A tryptophan on a strand marks this site on 7,8-dihydroneopterin aldolase from Synechococcales. With it come a second tryptophan, an arginine, and a helical stretch where a leucine sits among glutamates and glutamines. The binder is a 69-residue minibinder. All structures and binding effects described here are computed rather than measured.

Target sequence: MSAEARAADVYSDQILVRGLRLWAHVGVLEQERQLGQWFELDLTLAADLSRAAREDDLAASLDYSLLITALQQLARATVCLTLEQFSERILERAEQLYGAVPIQLELRKCSPPVPGFGGQVAVRRQRRWPAAAESASGAAGFPHG

Starting binder: MKAEWEDMSMLHHSEFEKMSPRLQKEFIAFVKRNGLVLDPEKVKGKVEKDGSIVIKDLETGEIYIFRPQ

Structure prediction before any mutation:
Amino acid sequence: MSAEARAADVYSDQILVRGLRLWAHVGVLEQERQLGQWFELDLTLAADLSRAAREDDLAASLDYSLLITALQQLARATVCLTLEQFSERILERAEQLYGAVPIQLELRKCSPPVPGFGGQVAVRRQRRWPAAAESASGAAGFPHG
Amino acid sequence: MKAEWEDMSMLHHSEFEKMSPRLQKEFIAFVKRNGLVLDPEKVKGKVEKDGSIVIKDLETGEIYIFRPQ
């Protein structure tokens, strides 16, 4: 069934939270779960922002400061093995705050304890992001920085 | 105390990885036995010139010191 989602207007406007630092105890290594480390989150929420823009009314928009605070608190209480599980908890918390809003995210482990690596590892997740917003089939169309 | 108090990510990347596997286990045990939650809003850490790791509980003011062999 489902016709392809309509072009161009599949998504409302977006709110972007970029570079949110989260401290959490996540990783398969004991030191990661015991000592903690920094993660970085880019998160995009799709919503119609036209009413908030017309009326200068935060209540007609998604309050990103509430999200940031809630995610910082969630992360500090998080102990788990995988980035995937941590990202799932993040998605669930955003759903608790905003309901069934379309969400994309990239969650990065800033300094993975892999000798000689020096880079980051990350997962990308999405929920309720319509396929037509992706320029390709089914896969995430996350912006890259 | 000389060095600036820092978040725990410096200890994770720069100092912990330099420890021998035995010292790494001892440091983890030290954190657990003292009930420390290494959260930047709850504790700060620093490294002394002699290699000791000093952790301050920001709520109680208590100081915990891990000394290398």

In the starting design, binder loops lie against target W23, W38 and R76, while binder helices 1 and 2 meet the stretch from target E30 to L35. Each mutant is made from the current lead, the best design so far. Residues belong to the binder unless marked as the target's.

## Mutant 1: F27I/L38I/P40A

Against the starting design, F27I/L38I/P40A is predicted to bind more weakly. F27 in helix 2 and loop residue L38 both rest on target L35. The L38 backbone also hydrogen-bonds to target W23, and P40 touches both tryptophans. Smaller or differently branched side chains may loosen this packing, but the mutant has no reliable pose to confirm it.

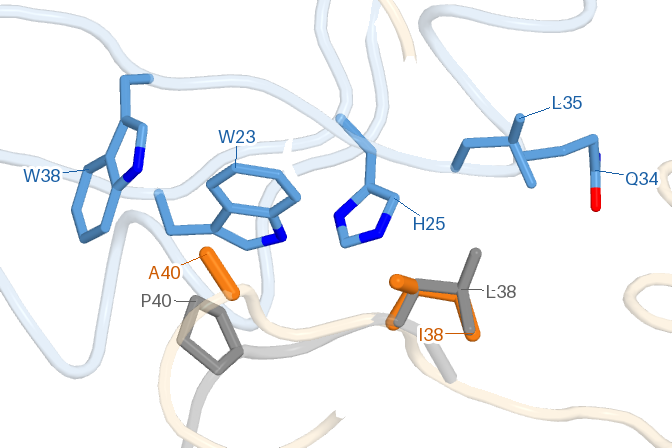
L38I and P40A near target W23, L35 and W38, with old side chains gray, new ones orange and target residues blue. Dashes in these pictures mark polar contacts in a single prediction; the text goes by what most predictions agree on, which may be fewer bonds.

## Mutant 2: D7Y/K32D/E41D

If tested, D7Y/K32D/E41D is expected to fall behind the current lead. Before the edits, D7 hydrogen-bonds to target W38, K32 lies against target Q34, and E41 forms a salt bridge with target R76. The new placement is uncertain. Aspartate at 41 keeps the charge but may lack the reach.

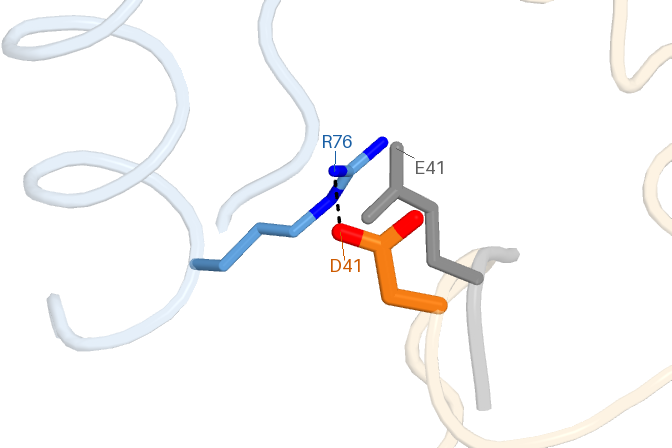
E41D beside target R76.

## Mutant 3: F16M/K32R/D39N

With F16M/K32R/D39N, the binder's predicted hold on the target is weaker. F16 in helix 1 covers target Q31 and L35, K32 meets target Q34, and D39 touches target R76. Trading a flat ring for flexible methionine could cost packing, though no dependable structure emerges and the three effects cannot be separated.

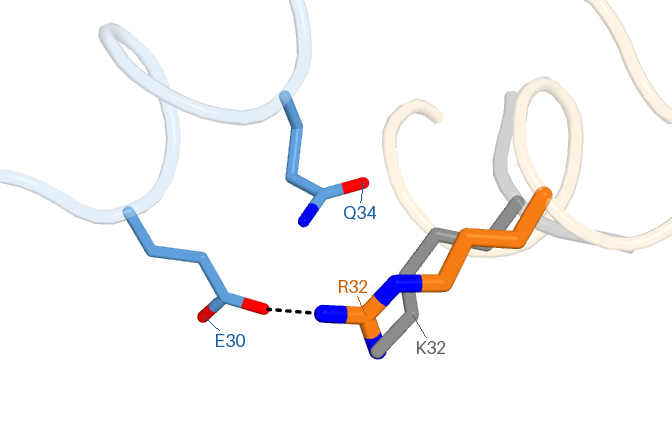
K32R near target E30 and Q34.

## Mutant 4: H12F/P40V/E41K

The computed effect of H12F/P40V/E41K is much weaker binding. These loop positions originally contact target Q31, the two tryptophans and target R76, respectively. The mutant cannot be placed with confidence, but lysine at 41 would bring a positive charge toward the arginine, a plausible source of repulsion.

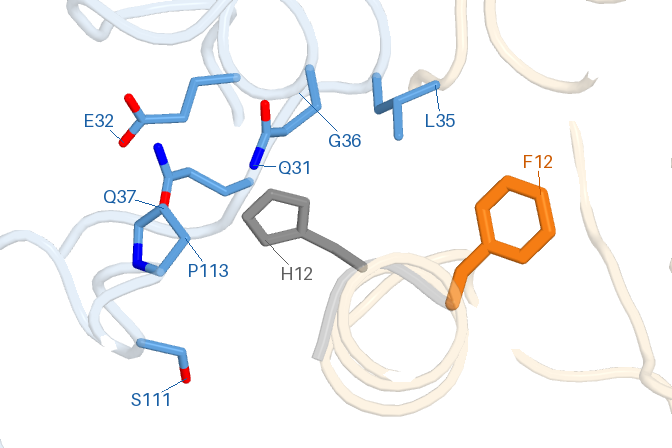
H12F, laid onto the earlier design's pose, near target Q31, Q37 and S111.

## Mutant 5: H12K/I28L/E41R

Compared with the current lead, H12K/I28L/E41R is modelled as a weaker binder. H12 originally touches target Q31, and I28 in helix 2 fits against target E30, Q31 and Q34. The new contacts are unresolved. Another charge reversal opposite target R76 is a reasonable suspect, although the other edits may contribute.

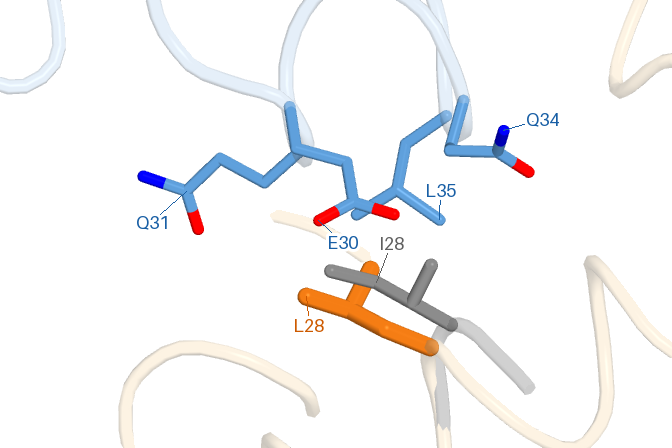
I28L among target E30, Q31, Q34 and L35.

## Mutant 6: E17Q/K25A/V31S

In a test, E17Q/K25A/V31S is expected to come out about level with the current lead. E17 only grazes target P113, and Q17, K25 and A25 make no lasting contact. In helix 2, V31S exchanges packing on target L35 for a hydrogen bond to target Q34, while L38 loses its backbone bond to target W23. The new bond may offset the losses. The edits are not kept.

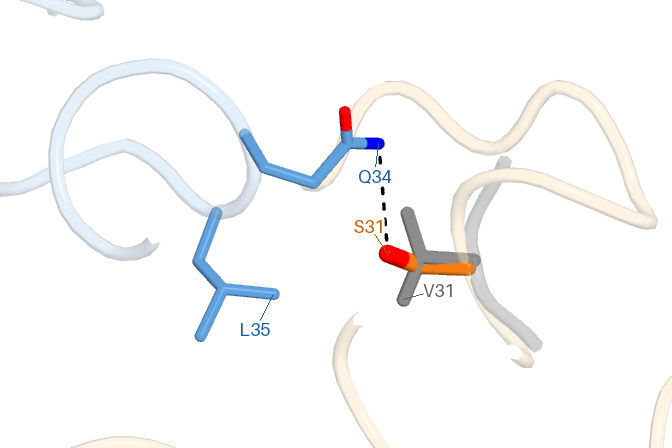
V31S beside target Q34 and L35.

## Mutant 7: H13Y/I28Y/V31A

In H13Y/I28Y/V31A, the modelled grip on the target is weaker. H13 originally just brushes target S111, whereas I28 and V31 sit against the target's helical stretch. Tyrosine may fit poorly at 28, and alanine may leave a gap over target L35. Without a trustworthy pose, both ideas remain inferences.

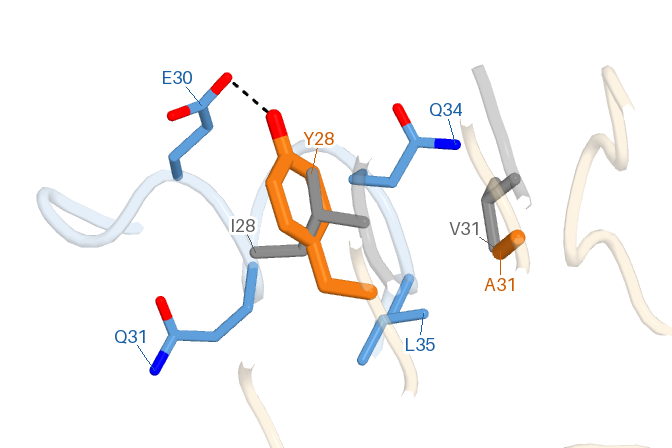
I28Y and V31A facing target E30, Q31, Q34 and L35.

## Mutant 8: K25A/P40V/E41S

The expected effect of K25A/P40V/E41S is that binding weakens. K25 has no steady contact to lose, which points toward the loop edits. Valine lacks the rigid ring that P40 sets against the tryptophans, and serine cannot form a salt bridge with target R76. How the mutant sits is unclear.

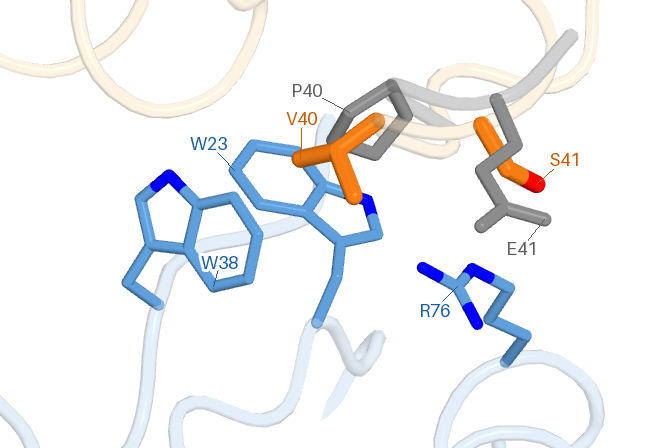
P40V and E41S, laid onto the earlier design's pose, with target W23, W38 and R76.

## Mutant 9: D7K/M8I/S9A

D7K/M8I/S9A and the current lead are predicted to bind about equally. Loop positions 7 and 9 give up their hydrogen bonds and packing with target W38, and V31 loses touch with target L35. I8 and A9 still rest on target W23. The bonds to target W38 therefore seem dispensable. The starting design remains the current lead.

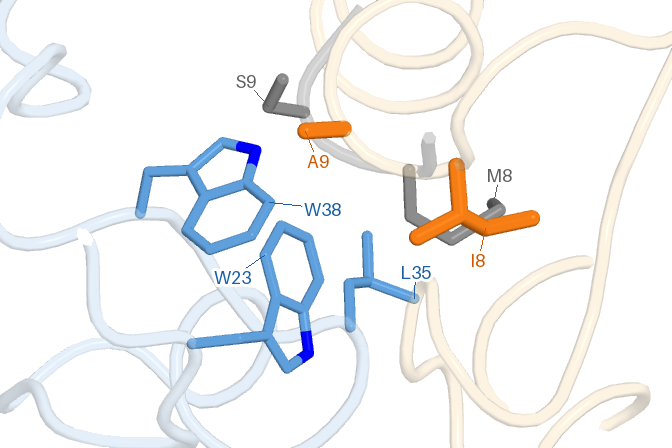
S9A and M8I near target W23, L35 and W38.

## Mutant 10: D39L

If tested, D39L is expected to come out ahead of the current lead. Both the old and new loop side chains lie against target R76. Arginine has a hydrocarbon stem as well as a charged tip, and leucine may suit that stem while avoiding the cost of stripping water from an aspartate. D39L is carried forward.

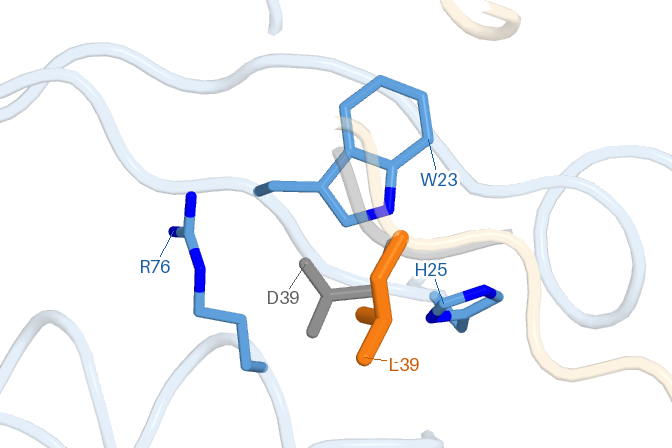
D39L with target W23, H25 and R76.

## Mutant 11: E41K

With E41K, the binder's computed hold is far weaker, and no convincing pose is found. This single edit replaces the salt-bridge partner of target R76 with a like charge. It isolates the importance of position 41, which the earlier combinations could only suggest.

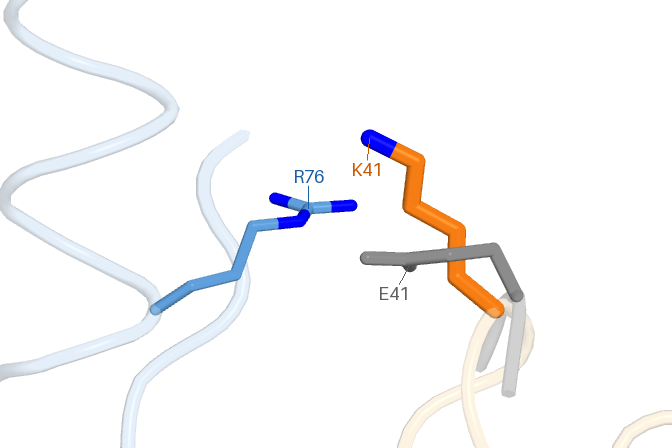
E41K, laid onto the earlier design's pose, beside target R76.

## Mutant 12: V31A

The predicted effect of V31A is a large drop in binding. Valine packs against target L35, and the alanine mutant has no well-defined placement. Serine is also small, yet it is tolerated in mutant 6, where it bonds to target Q34. Alanine may give up the packing with nothing in exchange.

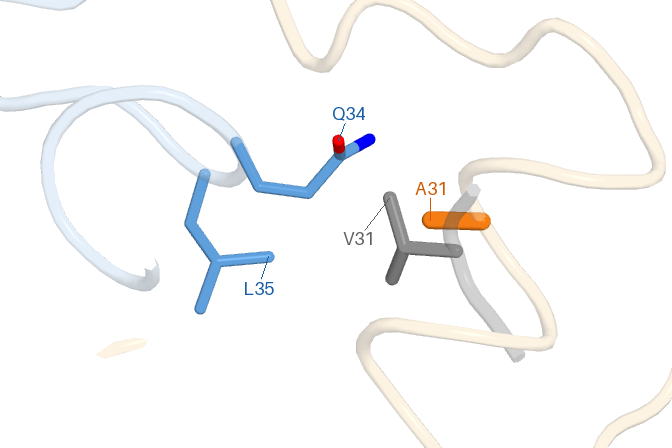
V31A beside target Q34 and L35.

## Mutant 13: K32R

Set against the current lead, K32R is predicted to bind about the same. In the current lead, K32 forms a salt bridge with target E30 and leans on target Q34. Arginine does both too, so either long, positive side chain appears to serve. Lysine stays.

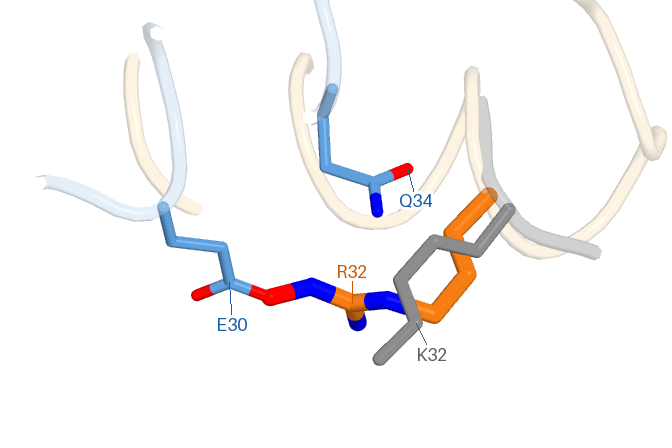
K32R with target E30 and Q34.

## Mutant 14: I28L/L38Y/E41L

On testing, I28L/L38Y/E41L is expected to land far behind the current lead. The edits alter the branching against the target helix, put a bulky ring where L38 meets target L35, and remove the charge paired with target R76. The new contacts cannot be read reliably, but the result fits the other losses involving E41.

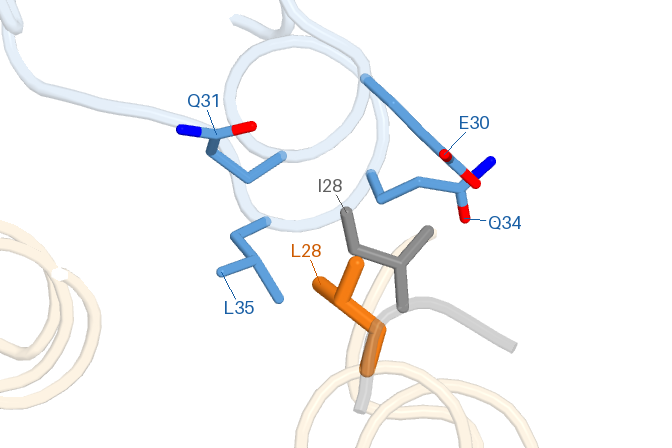
I28L near target E30, Q31, Q34 and L35.

## Mutant 15: F27Y

In the F27Y mutant, the predicted hold on the target is much weaker. F27 presses on target L35, and tyrosine adds only a hydroxyl. That group may be crowded or buried without a partner, either at the interface or within the binder. The pose is too uncertain to tell.

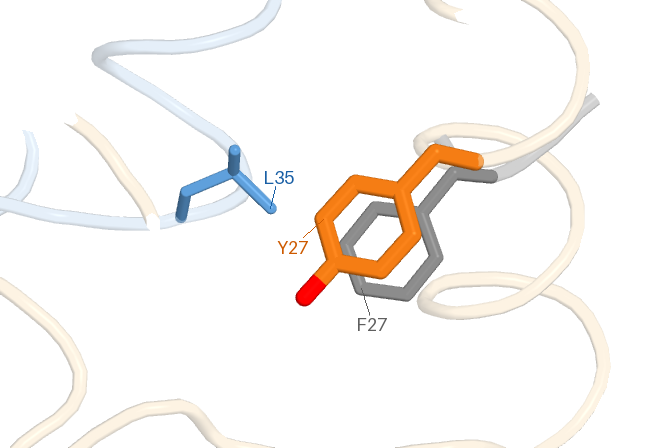
F27Y beside target L35.

## Mutant 16: M10F/I28V/L38M

The modelled effect of M10F/I28V/L38M is stronger binding. Loop position 10 makes no stable target contact before or after, and V28 keeps the same partners as isoleucine. M38 still packs on target L35, and its backbone now bonds to target H25 as well as W23. D7 also regains its starting hydrogen bond to target W38.

Flexible methionine may let the loop settle more closely, but no edit can be credited alone. All three are carried forward.

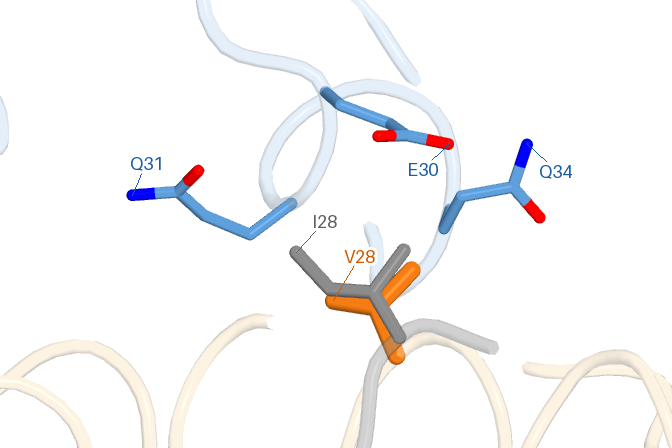
I28V against target E30, Q31 and Q34.

## Mutant 17: S9T/E17Q/R67K

Relative to the current lead, S9T/E17Q/R67K is predicted to bind far more tightly. T9 rests on target W23 as serine does, and positions 17 and 67 have no steady target contact in either design, so the edited residues' own contacts do not explain the gain.

Nearby, L11 gains packing on target Q37 and H12 gains a hydrogen bond to it, suggesting that this loop shifts. The mutant becomes the current lead.

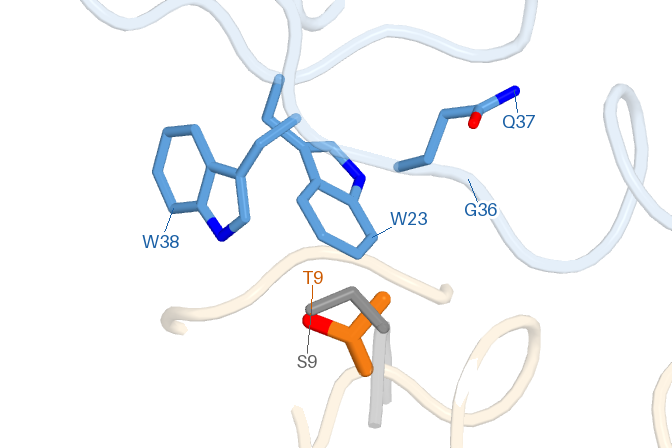
S9T near target W23, G36, Q37 and W38.

## Mutant 18: T9S/M38L/L39D

If tested, T9S/M38L/L39D, which restores three starting residues, is expected to trail the current lead by a wide margin. S9 adds packing and a hydrogen bond with target W38, and D39 adds a salt bridge to target R76. L38 keeps the contacts of M38, so those backbone bonds do not require methionine.

However, L11 loses its packing on target Q31, E32 and L35. The added polar contacts apparently cannot make up for the poorer fit.

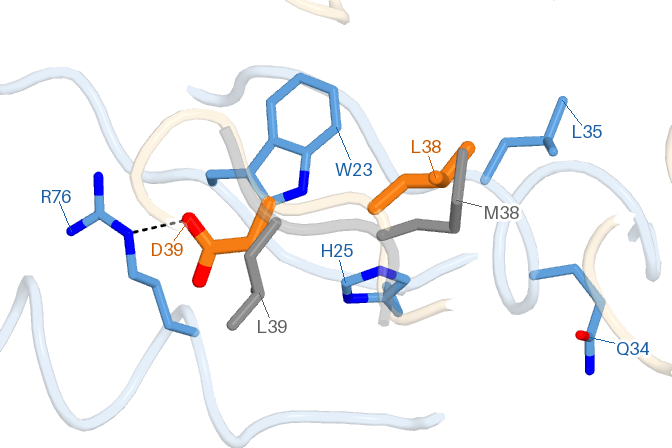
M38L and L39D with target W23, H25, L35 and R76.

## Mutant 19: L11V/H12F/V28F

With L11V/H12F/V28F, the computed grip is far weaker. L11 spans target Q31, E32, L35 and Q37, while H12 hydrogen-bonds to target Q37 and the backbone of target S111. Neither replacement holds a steady contact, plausibly because valine is too short and the phenyl ring cannot make those bonds.

F28 keeps the partners of V28, but K32 loses its contacts with target E30 and Q34, perhaps displaced by the added bulk.

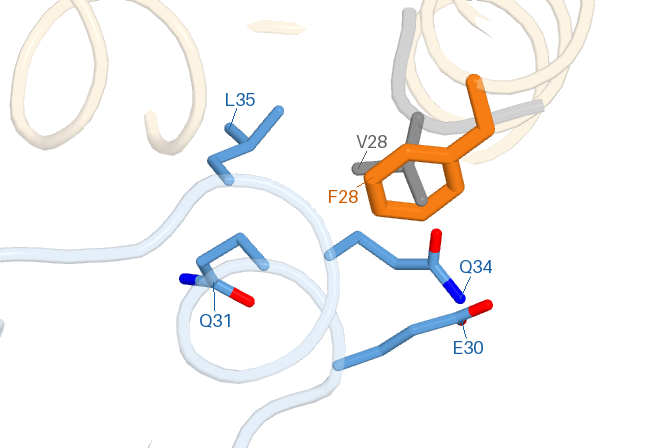
V28F among target E30, Q31, Q34 and L35.

## The best design and what this target wants

The best design is mutant 17, which carries S9T/M10F/E17Q/I28V/L38M/D39L/R67K relative to the start. It is predicted to bind far better than the starting design, and its interface is modelled with confidence.

Final binder: MKAEWEDMTFLHHSEFQKMSPRLQKEFVAFVKRNGLVMLPEKVKGKVEKDGSIVIKDLETGEIYIFKPQ

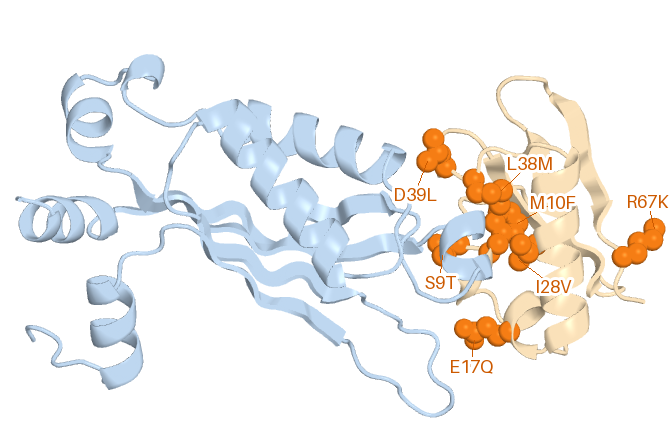
The whole final complex, with the target pale blue, the binder pale orange and side chains that differ from the start as orange spheres.

The predictions favor a hydrophobic cluster around target L35, supplied by L11, F16, F27, V28, V31 and M38. Single edits support phenylalanine over tyrosine at 27 and valine over alanine at 31. A compact, branched side chain suits 28, though that evidence comes only from combined edits.

At target R76, they favor glutamate at 41 for the salt bridge and nonpolar leucine at 39 for packing. Lysine or arginine at 32 pairs with target E30. T9 and P40 cover target W23, with P40 also reaching target W38. The backbone at 38 bonds to target W23 and H25, and H12 supplies a polar ring for target Q37 and S111.

The clearest things to avoid are a positive charge at 41, tyrosine at 27 and alanine at 31. Combined edits also argue against shortening L11, removing the hydrogen-bonding groups of H12, or accepting extra polar contacts at the expense of the packing around target L35.